# Designing a minibinder against TsaE

The target is the tRNA threonylcarbamoyladenosine biosynthesis protein TsaE, from the Bacteroidota/Chlorobiota group.

Target sequence: MTSLRSHSAEETMRFGNTFALSLKRGDVVAFIGELGSGKTHFISGVCAGLGAHGHISSPTFTIINEYPADGFSVVHIDLYRIVSRADFAELGIGEYFNDRSICLIEWGERIIDYLPDEYVKVKLTYGAEDSERLITIDQVLRESKKASGVVA

Starting binder: SIKSDFKEQHRKILKEVLTPEESKKALKILNEENPEFIRLMSKSDEEFTMQDARKAAFNSIAAIVSVSDADPSDLAALFKEALKIIAAEN

All structures and binding effects here are computed predictions, not experimental measurements.

## Q51->W/A62->E

The binder's Q51 hydrogen-bonds to the backbone of target S22 and touches K24, while its A62 rests against target L4. Predicted binding moves sharply downward from the starting design, our first incumbent. The variant cannot be placed reliably on the target. Tryptophan may be too bulky, or glutamate unwelcome beside a leucine.

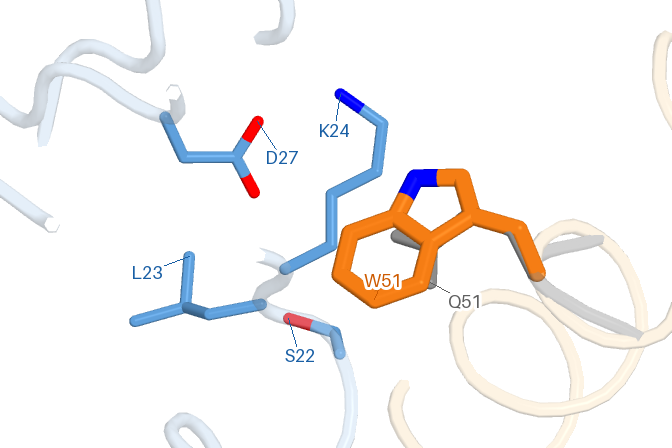
Q51->W overlaid on the earlier pose near target S22, K24 and D27, with the old side chain gray, the new one orange and target residues blue. Only one of the repeated predictions is pictured each time, with dashes for its possible hydrogen bonds; the description keeps to bonds found in a majority of the models.

## Q51->F/L83->Q

Q51 changes again, along with binder L83, which touches target L21. Against the incumbent, modelled binding is judged far worse, and no dependable pose emerges. Phenylalanine cannot make the glutamine's hydrogen bond, and Q83 is less hydrophobic than leucine, so either could be responsible.

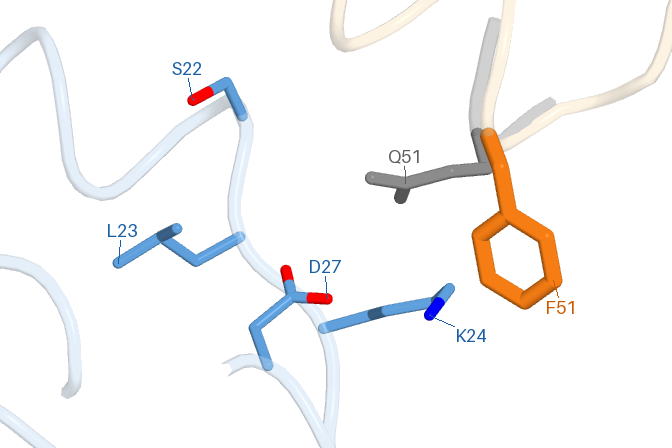
Q51->F overlaid on the earlier pose near target S22, K24 and D27.

## P72->I

P72, in the binder's fifth helix, contacts target F15. Following this substitution, the target is predicted to be bound better than by the incumbent. I72 reaches R14, F15 and T18, and elsewhere binder N34 gains a hydrogen bond to target T2. The branched hydrophobic side chain probably covers this face of the target helix more fully. This variant becomes the incumbent.

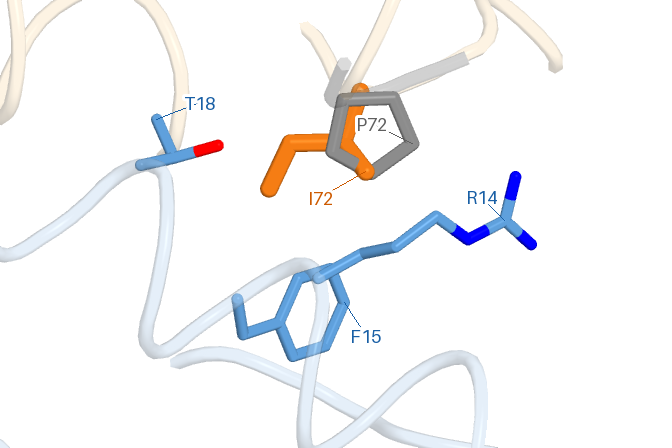
P72->I beside target R14, F15 and T18.

## K55->Y

The binder's K55 lies against target S22. Introduced here, tyrosine is a large setback for predicted binding. The model finds no trustworthy pose, perhaps because a rigid ring fits poorly where a flexible lysine could bend aside.

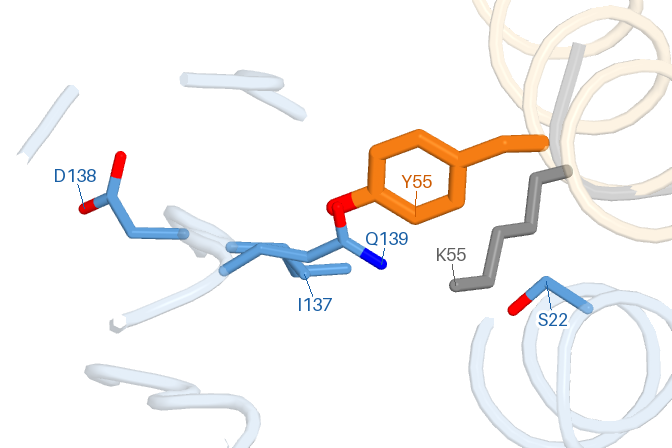
K55->Y with target S22, I137, D138 and Q139.

## E36->K/Q51->R

Binder E36 touches target Q139, and Q51 holds the S22 backbone. Computed binding falls steeply, leaving the binder's placement uncertain. Both substitutions add positive charge, and R51 might be repelled by target K24, though their effects cannot be separated.

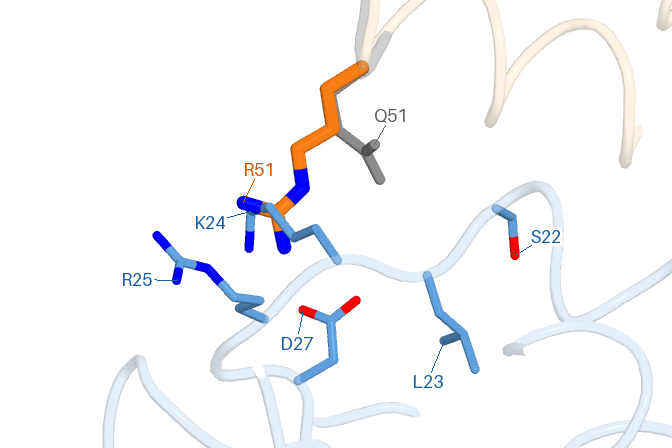
Q51->R overlaid on the earlier pose near target S22, K24, R25 and D27.

## E36->P/F58->M

E36 is replaced together with binder F58, whose ring sits among target T18, F19, S22 and I137. This variant's predicted binding is judged much weaker than the incumbent's, with no credible pose. Proline could disturb the third helix, and methionine lacks the ring's broad, flat surface.

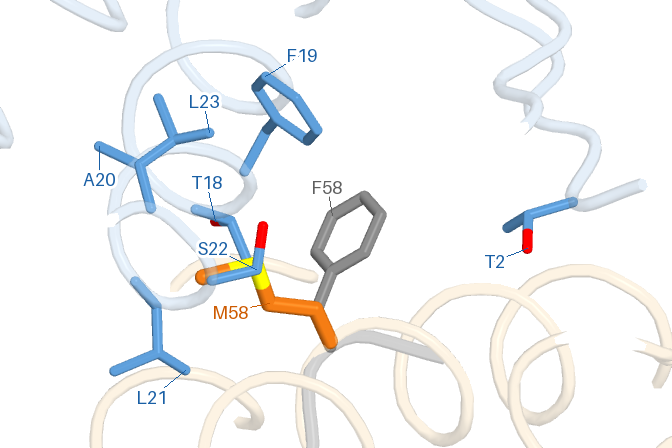
F58->M overlaid on the earlier pose near target T18, F19 and S22.

## A62->K

The methyl group of binder A62 meets target L4. With lysine in its place, the target is expected to be bound far less well. No convincing complex forms. Both this variant and the earlier one carrying glutamate suggest that the spot has little tolerance for a long, charged side chain.

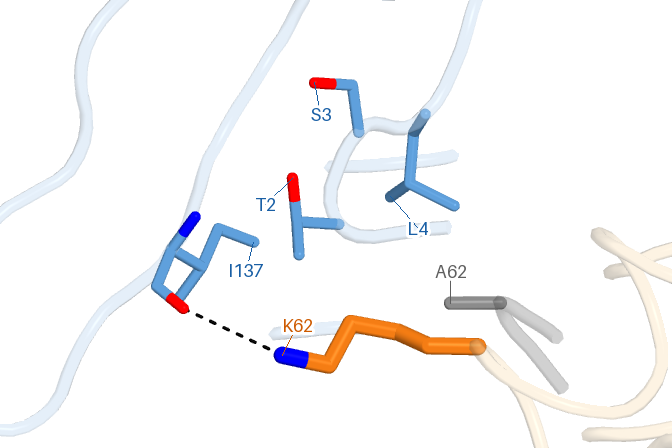
A62->K with target T2, S3, L4 and I137.

## L83->R

Binder L83 makes a leucine-to-leucine contact with target L21. Arginine here is a major setback for modelled binding, and the pose becomes unreliable. As with the earlier glutamine, a polar group replaces a hydrophobic one, which may weaken that contact or the binder's own helix packing.

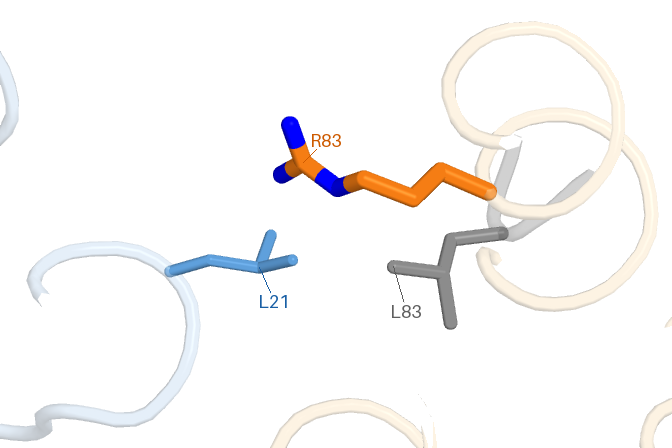
L83->R overlaid on the earlier pose near target L21.

## N34->P/F58->L

N34, in a binder loop, hydrogen-bonds to target T2, while F58 occupies the patch around F19. Predicted binding heads far downward, and the model cannot settle on an arrangement. Proline gives up the polar side chain and leucine is smaller than phenylalanine; either might account for the loss.

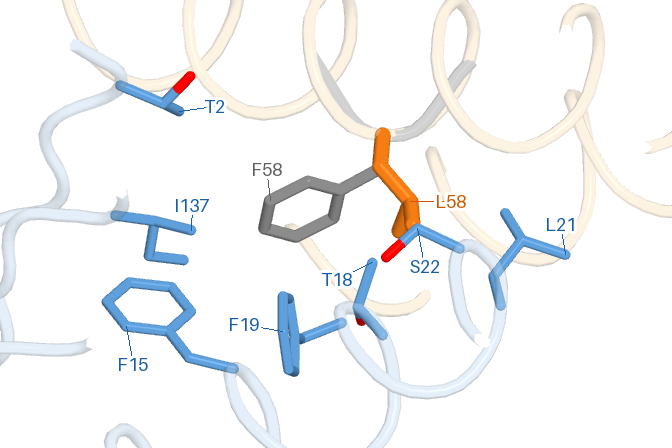
F58->L overlaid on the earlier pose near target F15, T18, F19 and I137.

## D71->N

The binder's D71 forms a salt bridge with target R14. Compared with the incumbent, computed binding is judged worse. N71 keeps no consistent contact with the target. Asparagine is nearly the same shape as aspartate, so the negative charge is probably what matters.

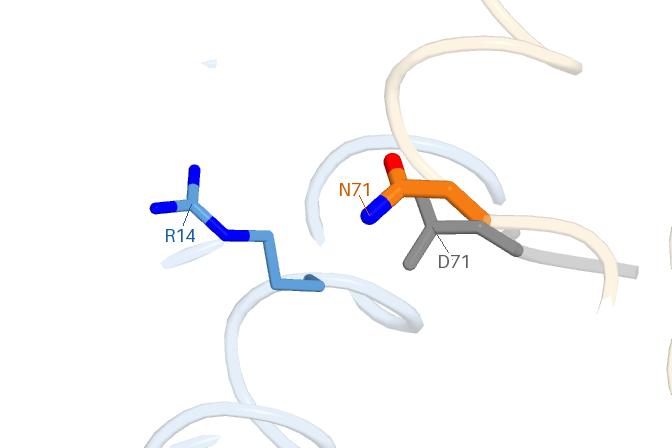
D71->N beside target R14.

## F58->H/I72->F

Two hydrophobic binder residues change: F58, by target F19 and I137, and I72, against R14, F15 and T18. Afterward, the target is predicted to be bound much more weakly, without a reliable pose. Histidine is smaller and more polar than the ring it replaces, while F72 may crowd the target helix.

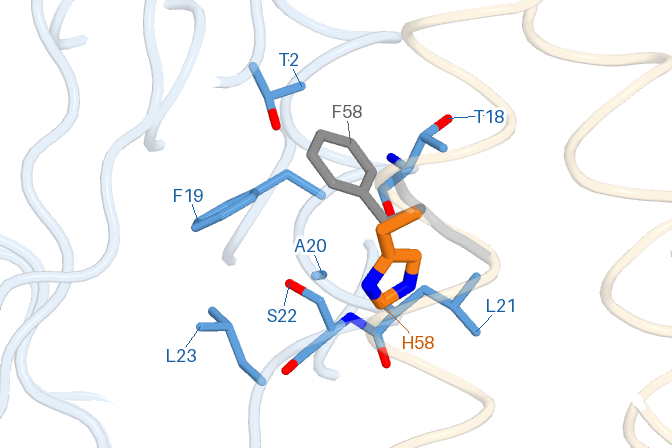
F58->H overlaid on the earlier pose near target T18, F19 and S22.

## I72->P/A77->P

I72, against target R14, F15 and T18, returns to proline, as in the starting binder, and binder A77, which has no lasting target contact, also becomes proline. The pair is a severe setback for predicted binding. P72 touches the same three residues and P77 none, but binder N34 loses its bond to T2 and A62 its contact with L4. Besides giving up the isoleucine, the variant puts a proline inside the fifth helix, which may distort it.

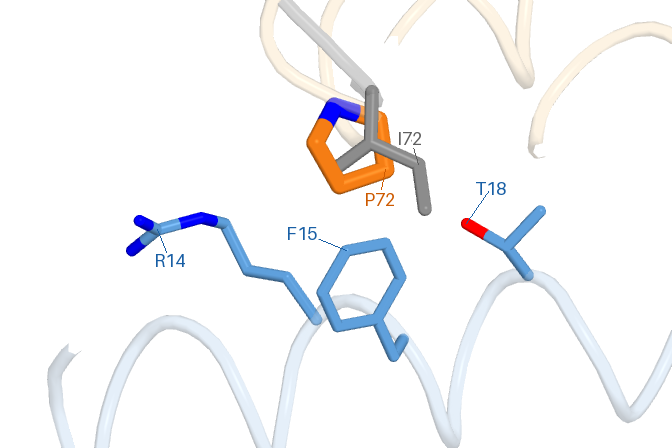
I72->P beside target R14, F15 and T18.

## E36->Q/K80->R

Binder E36 touches target Q139, and binder K80 lies against L21. The direction of modelled binding is downward. Yet Q36 keeps its contact and adds a hydrogen bond to Q139, and R80 still meets L21. These contacts do not explain the decline.

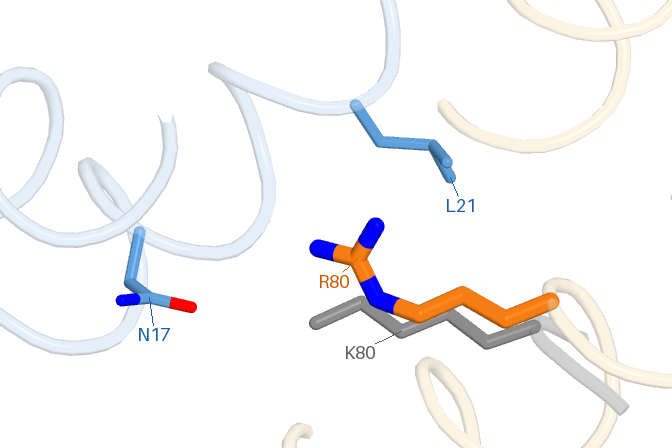
K80->R with target N17 and L21.

## R54->E

The binder's R54 leans on target L21. Set against the incumbent, this variant's predicted binding is judged worse. E54 only grazes L21 and S22, and binder Q51 loses its hydrogen bond to the S22 backbone. Arginine's longer chain likely covers the leucine better and helps keep Q51 in position.

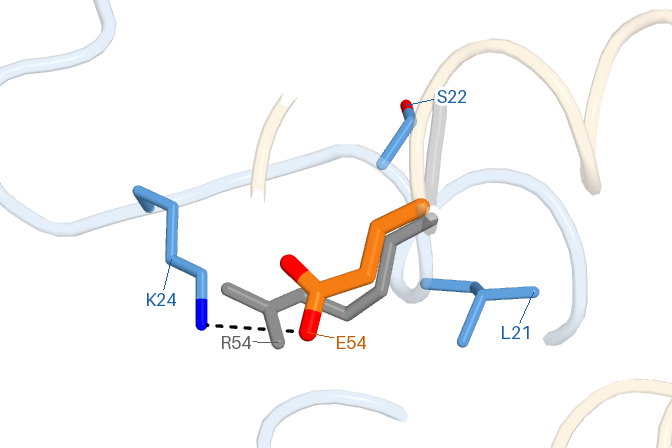
R54->E with target L21, S22 and K24.

## N59->D/S66->N

Binder N59 hydrogen-bonds to target T2, while binder S66 has no persistent partner on the target. Following these substitutions, the target is expected to be bound better than by the incumbent. D59 retains the bond to T2, and N66 adds one to the backbone of S3. Asparagine's extra reach may help it meet the target strand, though neither substitution is tested alone. Both are kept.

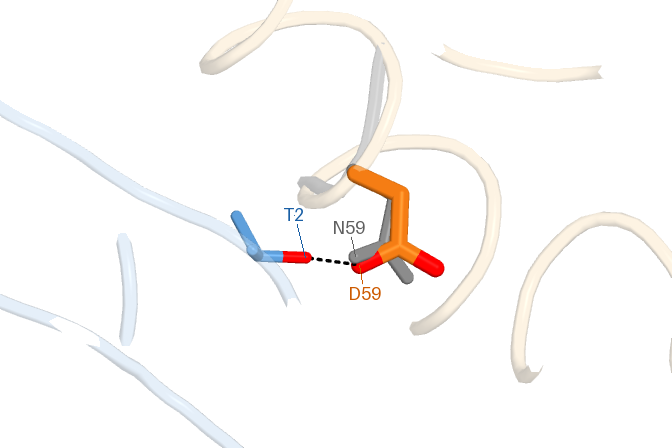
N59->D beside target T2.

## The final design: P72->I/N59->D/S66->N

This last variant is the best overall, with a confidently modelled interface and far better predicted binding than the starting design.

Final binder: SIKSDFKEQHRKILKEVLTPEESKKALKILNEENPEFIRLMSKSDEEFTMQDARKAAFDSIAAIVNVSDADISDLAALFKEALKIIAAEN

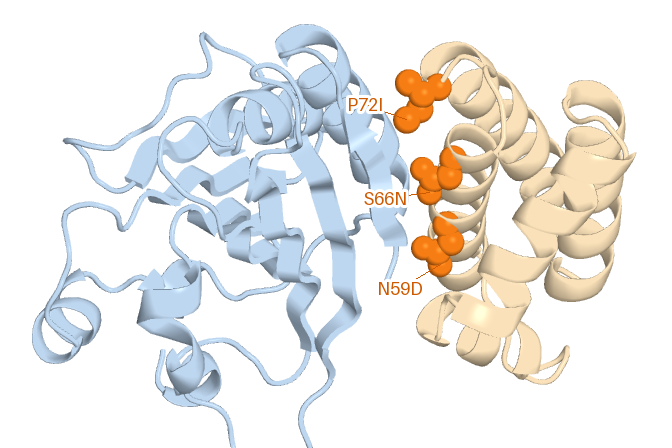
The whole final complex, with the target pale blue, the binder pale orange and the side chains that differ from the start as orange spheres.

## What TsaE wants from a binder

The predictions favor hydrophobic coverage of the target helix running from R14 to S22. That means isoleucine rather than proline at binder position 72, against F15 and T18, with I61 also meeting T18. F58, against T18, F19 and I137, looks worth keeping, although it is only ever replaced alongside another residue. Long R54 suits target L21, a small alanine at 62 suits L4, and leucine is preferred over arginine at 83.

Around these, the models favor a negative charge at binder position 71 for target R14, and polar side chains that make hydrogen bonds: N34 and D59 to T2, N66 to the S3 backbone, E36 to Q139 and Q51 to the S22 backbone. The evidence for most of these comes from paired substitutions.

The predictions argue against long charged residues at 62, tyrosine at 55, glutamate at 54 and neutralizing D71. More tentatively, they discourage bulky replacements for Q51 and new prolines within the helices.